# Tuning a minibinder against a YafQ family toxin

The target is a type II toxin-antitoxin system YafQ family toxin from Gammaproteobacteria.

Target sequence: MKNKLRILKPSNQFKRDLKKYLTETISSDYLVVMSCLLKDEIIPEKYRDHALTGDLKGCRDCHIKPDLVLIYRDTGERIELLRLGSHSELF

Starting binder: HRRRRSRRRRRRIRAILRLLRRIFRPRKSIARELVKENGGSAEAYKELLEIIEKLFQFIIEIFLEEVEDDEDEDDEEEEEEDDD

Folding the sequences together gives this model.
């Protein structure tokens, strides 16, 4: 099963976002969401994972916390981490 | 001449280590709790721990990448001066 782990590819902006939110990111919620992404498993519904539309078509939105949003793109073997922040900052 | 730049690098490294200590604390505790709640199979624990370690390394690499950009060196003697 270890052959199924996907690669996390952070954008430069995601790296900056992560540093800003590090203490809020390192939580059980973060670990669960990132674990699901790595294993290609369904993210629990409480995190409201869903596809985005419009200018962000092809990306997904996941609420690690009510106001801590992860924007990412799933390309199959790779998860492209694009942004991390509050809903108002990202949208 | 590595004294001044070494002091700045050392402060930066200490800040990163403090953040990593916060990361270490919750992830190992979380892994133990999850395995304990789920019946404690060795395979489940190993898989969960591997995933947590990959996520931890992912964060470390992001922070180290920033440090390398800031220093643009790596002689690994000690905190040596770097003005590139």
């Amino acid at each position: 099963m270890k052959n199924k782990l996907r690669i996390l590819k952070p954008s430069n902006q995601f790296k900056r976002d992560l540093k800003k939110y590090l203490t809020e990111t390192i939580s059980s919620d973060y670990l669960v969401v990132m674990s699901c992404l790595l294993k290609d498993e369904i993210i629990p519904e409480k995190y409201r994972d869903h596809a985005l539309t419009g200018d962000l078509k092809g990306c997904r939105d996941c609420h690690i916390k009510p106001d801590l949003v992860l924007i990412y793109r799933d390309t199959g073997e790779r998860i492209e981490l694009l942004r991390l922040g509050s809903h108002s900052e990202l949208f | 001449h590595r004294r001044r730049r070494s002091r700045r690098r050392r402060r930066r490294i200490r800040a990163i280590l403090r953040l990593l200590r916060r990361i270490f604390r919750p992830r190992k505790s979380i892994a133990r709790e999850l395995v304990k709640e789920n019946g404690g199979s060795a395979e489940a624990y190993k898989e969960l721990l591997e995933i947590i370690e990959k996520l931890f390394q992912f964060i470390i690499e992001i922070f180290l990448e920033e440090v390398e950009d800031d220093e643009d060196e790596d002689d690994e003697e000690e905190e040596e001066e770097d003005d590139d």

All structures and outcomes here are computed, and none has been checked by experiment.

## Mutant 1

The first mutations are Leu55 to Glu and Phe63 to Trp, both in the binder's second helix. Leu55 rests against target Leu31, Met34 and Leu38, and Phe63 against target Lys19 and Leu22.

This mutant is predicted to bind about as well as the starting design, which remains the running best. Trp63 keeps both partners, while Glu55 touches only target Tyr30. New contacts from the binder's first helix to target Thr25 and Ile26 may offset the lost hydrophobic packing.

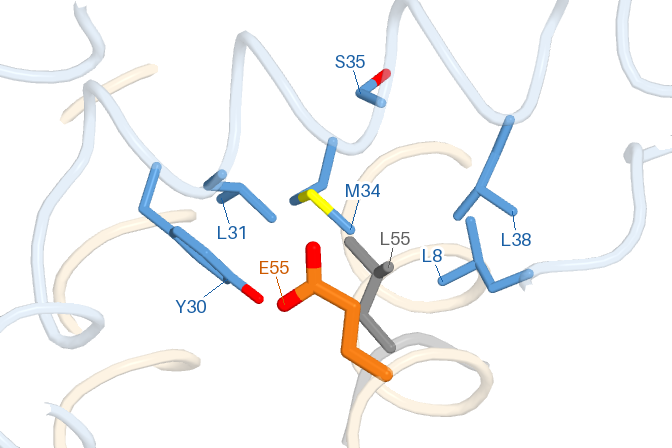
Leu55 to Glu near target Tyr30, Leu31, Met34 and Leu38, with the old side chain gray, the new one orange and target residues blue. Dashes in these pictures mark polar contacts in a single prediction; the text follows the consensus of the predictions, so the two can differ.

## Mutant 2

The binder receives Arg27 to Leu in the first helix and Asp70 to Glu in the second. Neither original residue touches the target consistently.

The predicted effect is strongly favorable, and both mutations enter the running best. Leu27 meets target Ile26, as does binder Pro26, while Glu70 stays uninvolved. A nonpolar side chain probably suits this hydrophobic loop residue better than arginine, though the mutations are not tested separately.

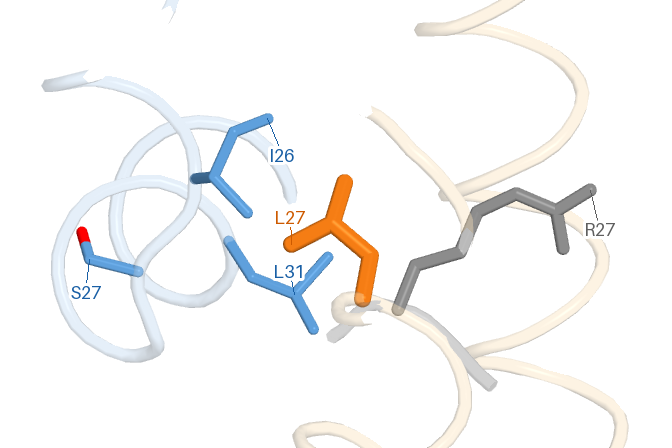
Arg27 to Leu beside target Ile26, Ser27 and Leu31.

## Mutant 3

This mutant combines Ile51 to Pro, Phe58 to Met and Glu65 to Thr. Ile51 touches target Leu5, Ser35, Leu38 and Lys39; Phe58 sits among target Leu8, Pro10, Phe14 and Leu81; Glu65 forms a salt bridge with target Lys15.

Computed binding is weaker, so the mutations are dropped. Pro51 loses Leu5, Met58 loses Phe14, and Thr65 gives up the salt bridge. Any of these could matter, and proline may also distort the helix.

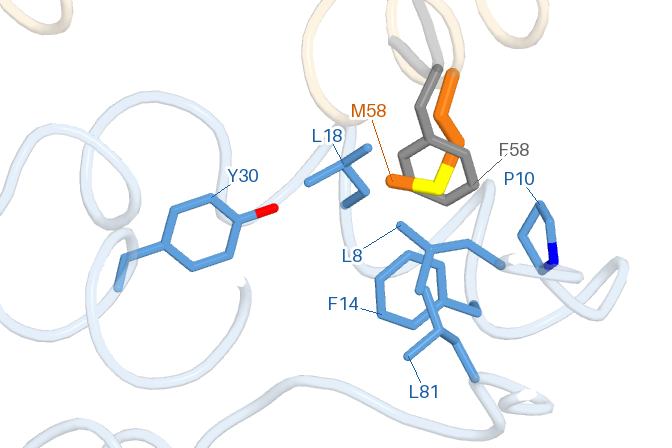
Phe58 to Met among target Leu8, Pro10, Phe14 and Leu81.

## Mutant 4

Next come Glu47 to Arg, Phe58 to Arg and Glu66 to Asp. The glutamates pair with target Lys39 and Lys19, respectively, and Phe58 occupies its hydrophobic pocket.

The mutant is expected to bind far more weakly and is discarded. No reliable bound arrangement emerges, so new contacts cannot be assigned. Plausibly, Arg47 repels Lys39 and Arg58 brings charge into a nonpolar site.

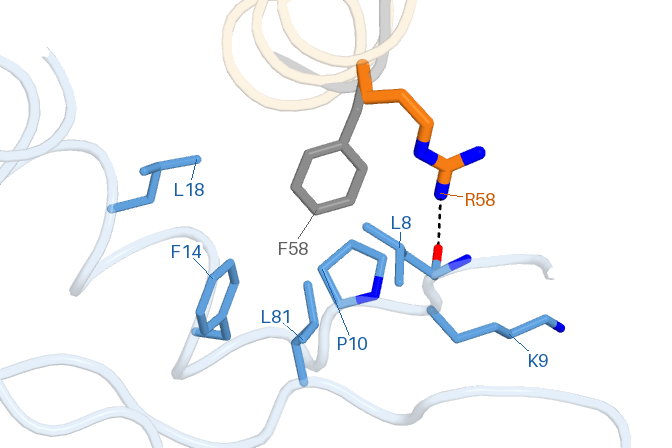
Phe58 to Arg with target Leu8, Pro10, Phe14 and Leu81.

## Mutant 5

The mutations are Leu34 to Ile and Glu66 to Asn. Leu34, in the first helix, touches target Ser28, and Glu66 pairs with target Lys19.

The model rates this pair as favorable, making it the running best. Ile34 keeps Ser28 and adds target Leu31, perhaps because its branching fits that surface better. Asn66 has no lasting contact, suggesting that this salt bridge is dispensable.

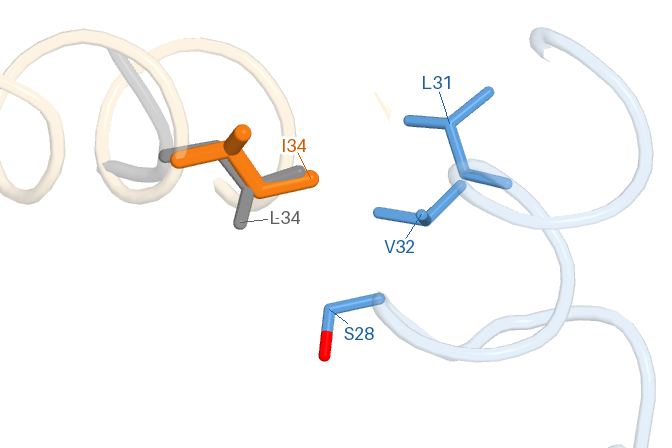
Leu34 to Ile beside target Ser28, Leu31 and Val32.

## Mutant 6

The second helix takes Ile51 to Val, Lys54 to Arg and Asp69 to Leu. Ile51 lies against target Leu5, Ser35, Leu38 and Lys39, and Lys54 against target Leu5 and Leu38. Asp69 has no regular partner.

Computed binding tightens, and all three are carried forward. Val51 retains only Leu5 and Ser35, and Leu69 stays free. Arg54 keeps both leucines and hydrogen-bonds to the backbone of target Arg6. Arginine's longer reach and additional donors offer a likely explanation.

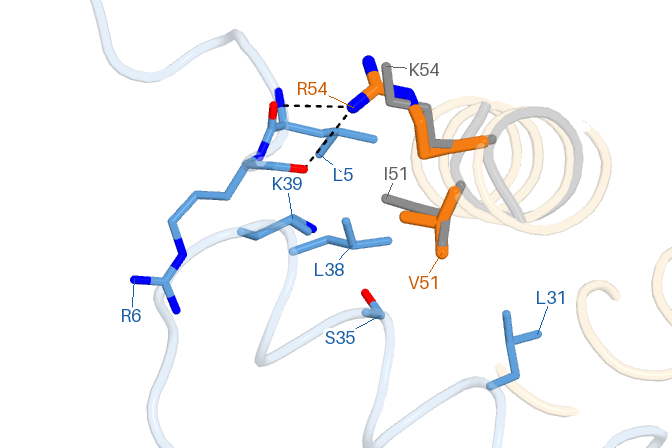
Ile51 to Val and Lys54 to Arg near target Leu5, Arg6, Ser35 and Leu38.

## Mutant 7

This mutant carries Ala31 to Ile, Leu48 to Ile and Ile59 to Leu. Binder Ala31 grazes target Leu31, which Leu48 also contacts. Ile59 touches target Leu18 and Leu22.

Much weaker binding is predicted, and the running best stands. Leu59 keeps its partners, but neither new isoleucine stays in contact with the target. Poorer packing around target Leu31 may contribute, though this hardly explains so large a drop.

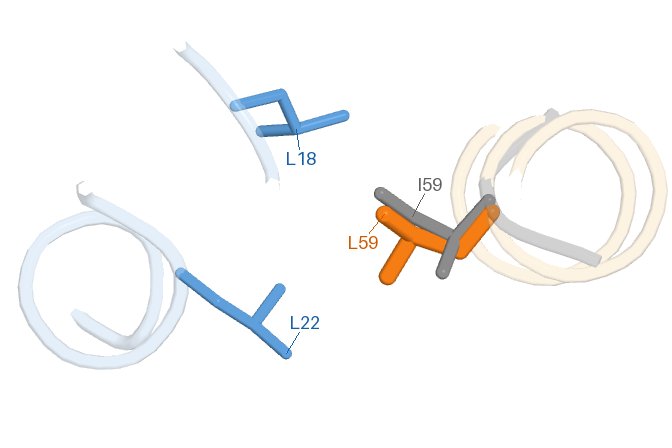
Ile59 to Leu beside target Leu18 and Leu22.

## Mutant 8

Here the mutations are Leu55 to Ile, Ile59 to Gln and Ile62 to Thr. On the target, Leu55 touches Met34 and Leu38, Ile59 touches Leu18 and Leu22, and Ile62 touches Pro10 and Lys15.

The modelled effect is strongly unfavorable, so none is kept. Ile55 adds target Leu31, and Thr62 trades Pro10 for Leu18. Gln59 leaves Leu22 and hydrogen-bonds to target Thr25 and Tyr30. Those bonds may not repay the cost of burying polar groups on a hydrophobic face.

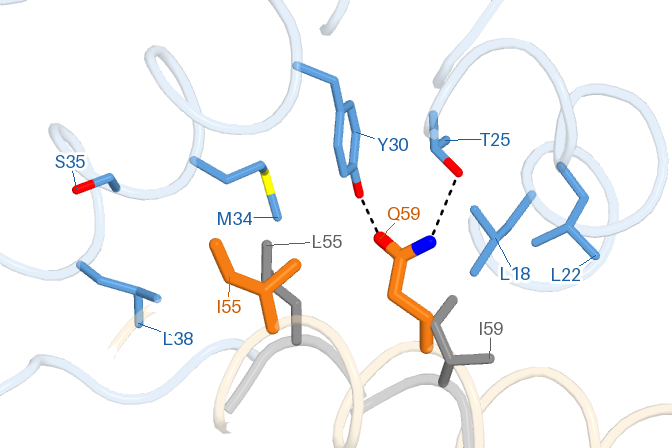
Leu55 to Ile and Ile59 to Gln near target Leu18, Leu22, Thr25, Tyr30 and Met34.

## Mutant 9

The binder now receives Leu27 to Met, Ile52 to Val and Val67 to Ile. Leu27 touches target Ile26, Ile52 touches target Leu31, and Val67 is not engaged.

The calculation gives tighter binding, and this becomes the running best. Met27 spans Ile26 and Leu31, Val52 holds Leu31, and Ile67 remains free. Methionine's flexible reach may account for the gain, even though binder Leu55 slips from target Leu38 and Ile59 from target Leu18.

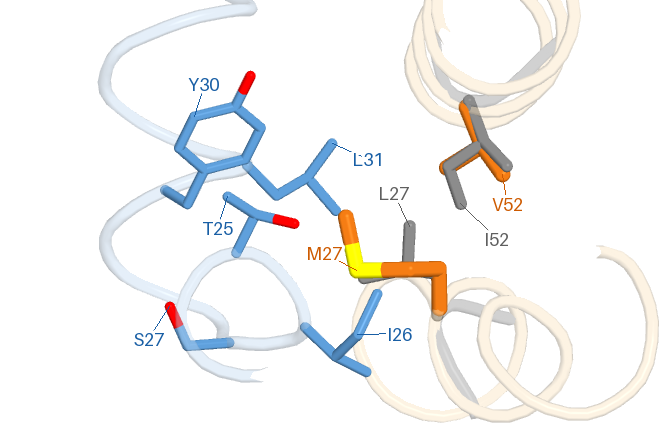
Leu27 to Met and Ile52 to Val around target Ile26 and Leu31.

## Mutant 10

This mutant joins Phe56 to Ile, Ile59 to Gln and Ile62 to Thr. Phe56 has no stable target contact, Ile59 touches target Leu22, and Ile62 lies along target Lys15 and Lys19.

It is expected to bind more weakly than the running best and is set aside. Ile56 stays free, Thr62 shifts toward target Pro10 and Leu18, and Gln59 again exchanges Leu22 for hydrogen bonds to target Thr25 and Tyr30. Binder Met27 and Ile34 lose target Leu31, and Glu47 loses its salt bridge, suggesting a wider disturbance.

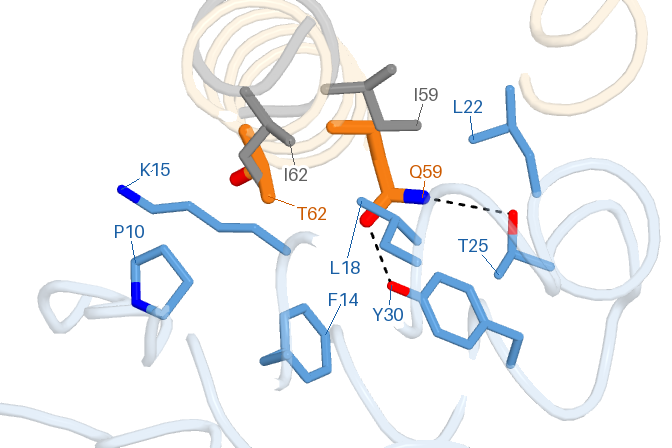
Ile62 to Thr and Ile59 to Gln near target Pro10, Lys15, Leu18, Thr25 and Tyr30.

## Mutant 11

The mutations are Leu55 to Ile, Glu61 to Val and Phe63 to Leu. Leu55 touches target Met34, Phe63 covers target Lys19 and Leu22, and Glu61 has no partner.

The prediction is strongly unfavorable, and the set is dropped. Ile55 keeps Met34 and Val61 stays free, but Leu63 misses Leu22. Binder Phe24 and Met27 also release target Ile26. Lost hydrophobic cover is one possible cause; another is that the β-branched newcomers favor a helix less.

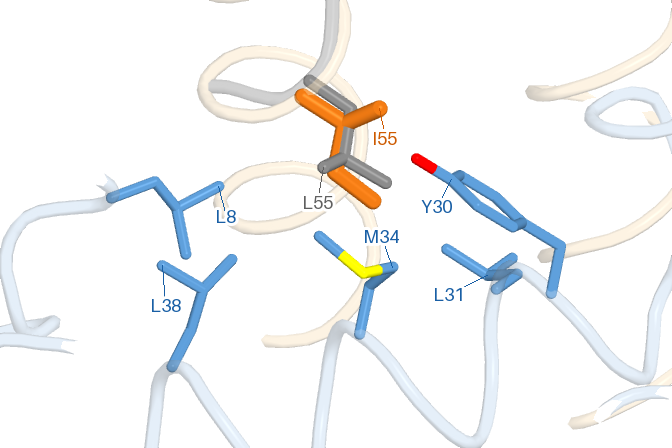
Leu55 to Ile near target Leu31, Met34 and Leu38.

## Mutant 12

Next are Ile34 to Phe, Leu48 to Met and Phe63 to Tyr. Ile34 contacts target Ser28 and Leu31, Leu48 shares that leucine, and Phe63 contacts target Lys19 and Leu22.

Computed binding weakens, leaving the running best unchanged. Met48 holds Leu31, but Phe34 moves to target Val32 and Tyr63 keeps only Lys19. The ring at 34 may be too bulky for the original site, and tyrosine's hydroxyl may sit poorly near Leu22.

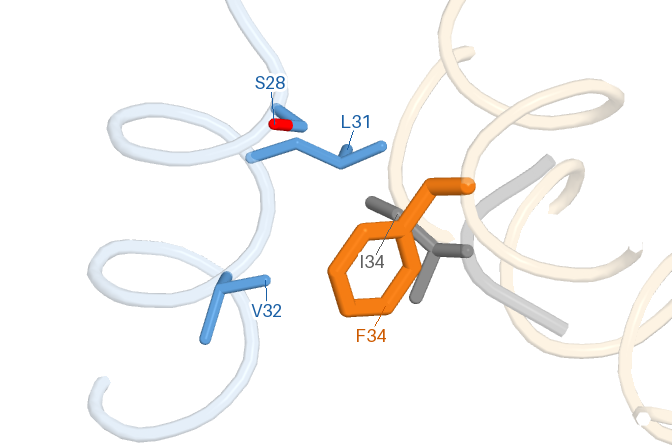
Ile34 to Phe beside target Ser28, Leu31 and Val32.

## Mutant 13

Two reversions, Met27 to Leu and Arg54 to Lys, accompany Glu68 to Asp. Met27 bridges target Ile26 and Leu31. Arg54 touches target Leu5 and Leu38 and bonds to the target's Arg6 backbone, while Glu68 is unengaged.

Weaker binding is predicted, so the mutant is not retained. Leu27 only brushes the target, Lys54 keeps the leucines but lacks the hydrogen bond, and Asp68 stays free. This supports the earlier readings of Met27 and Arg54 without separating their contributions.

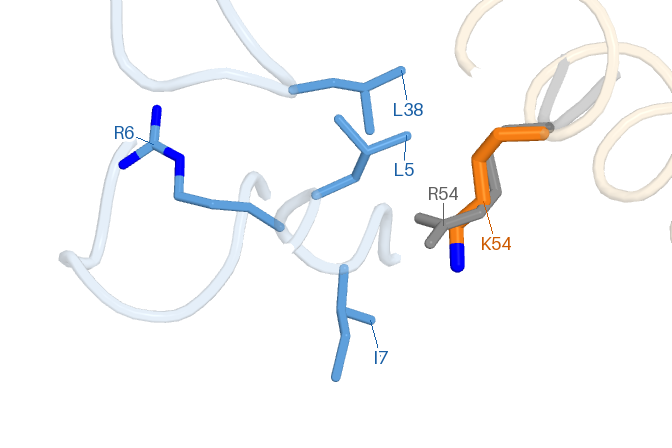
Arg54 to Lys beside target Leu5, Arg6 and Leu38.

## Mutant 14

This mutant carries Ile30 to Met, Leu48 to Val and Phe58 to Ala. Ile30 lies along target Ile26, Ser27 and Ser28, Leu48 meets target Leu31, and Phe58 fills the pocket beside target Phe14.

The modelled effect is strongly unfavorable, and the mutations are discarded. The complex cannot be modelled with confidence. Alanine would leave the pocket largely empty, a likely cause, although the other mutations may contribute.

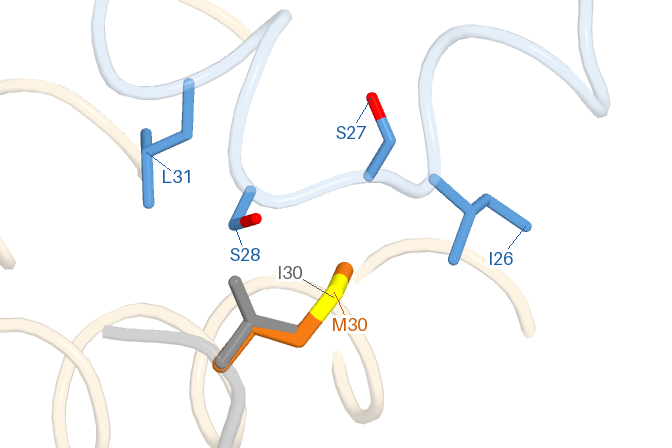
Ile30 to Met near target Ile26, Ser27, Ser28 and Leu31.

## Mutant 15

Met27 to Leu is paired with Ile59 to Gln. Met27 touches target Ile26 and Leu31, and Ile59 touches target Leu22.

Computed binding is far weaker, and neither mutation is kept. Leu27 retains only Ile26, while Gln59 leaves Leu22 for target Leu18 and a hydrogen bond to target Tyr30. Each gives up a hydrophobic contact, and the losses probably add together.

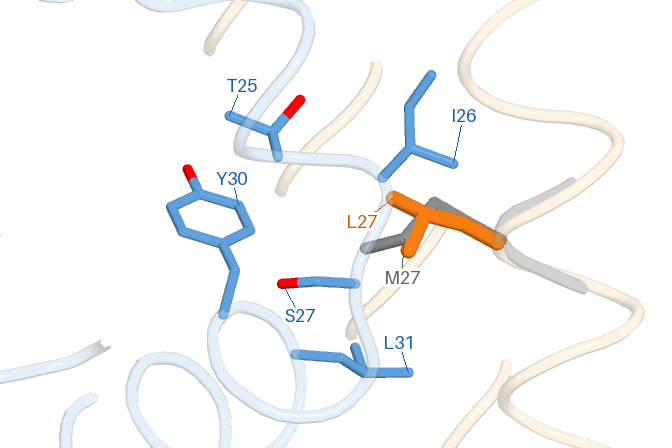
Met27 to Leu beside target Ile26 and Leu31.

## Mutant 16

Glu47 to Asp is paired with Ile59 to Gln. Glu47 forms a salt bridge with target Lys39, and Ile59 rests against target Leu22.

This mutant is expected to bind far more weakly and is dropped. The shorter Asp47 scarcely reaches Lys39, and Gln59 again leaves Leu22 and bonds to target Tyr30. Every mutant containing Gln59 fares worse, which implicates it, although it is never tested alone.

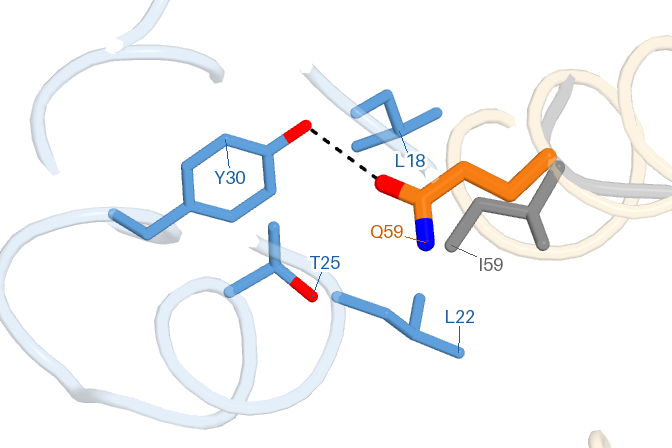
Ile59 to Gln among target Leu18, Leu22, Thr25 and Tyr30.

## What the target wants from a binder

The best design is mutant 9, which also inherits the mutations of mutants 2, 5 and 6. It has a confidently modelled interface and far better predicted binding than the starting design.

Final binder: HRRRRSRRRRRRIRAILRLLRRIFRPMKSIAREIVKENGGSAEAYKELLEVVERLFQFIIEIFLENIELEEDEDDEEEEEEDDD

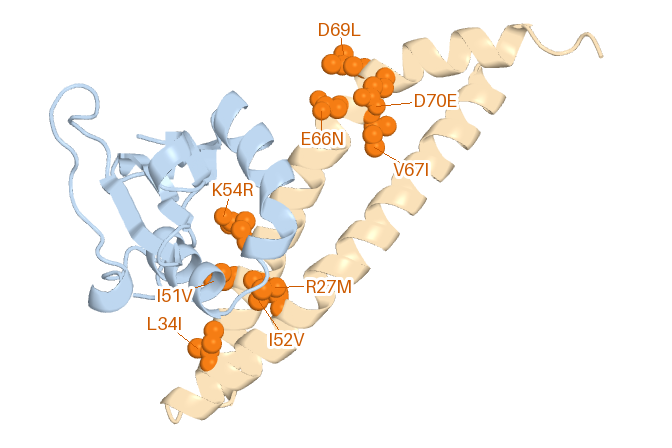
The whole final complex, with the target pale blue, the binder pale orange and side chains that differ from the start as orange spheres.

The predictions favor a mostly hydrophobic interface spanning both binder helices. In the first, Ile23, Met27, Ile30 and Ile34 cover the target from Leu22 to Leu31, with flexible methionine apparently suiting position 27. In the second, Leu48 and Val52 also meet target Leu31. Phe58 fills the pocket of target Leu8, Pro10, Phe14 and Leu81, while Ile59 and a large aromatic at 63 cover target Leu22.

The favored polar contacts come from long side chains: Arg54 to the target's Arg6 backbone, Glu47 to target Lys39 and Glu65 to target Lys15. Position 66 appears not to need a charge.

The predictions argue against replacing Phe58, making 59 or 62 polar, shortening or reversing the charge of Glu47, and using proline at 51, phenylalanine at 34 or isoleucine at 55. Because every mutant combines mutations, these preferences remain inferences.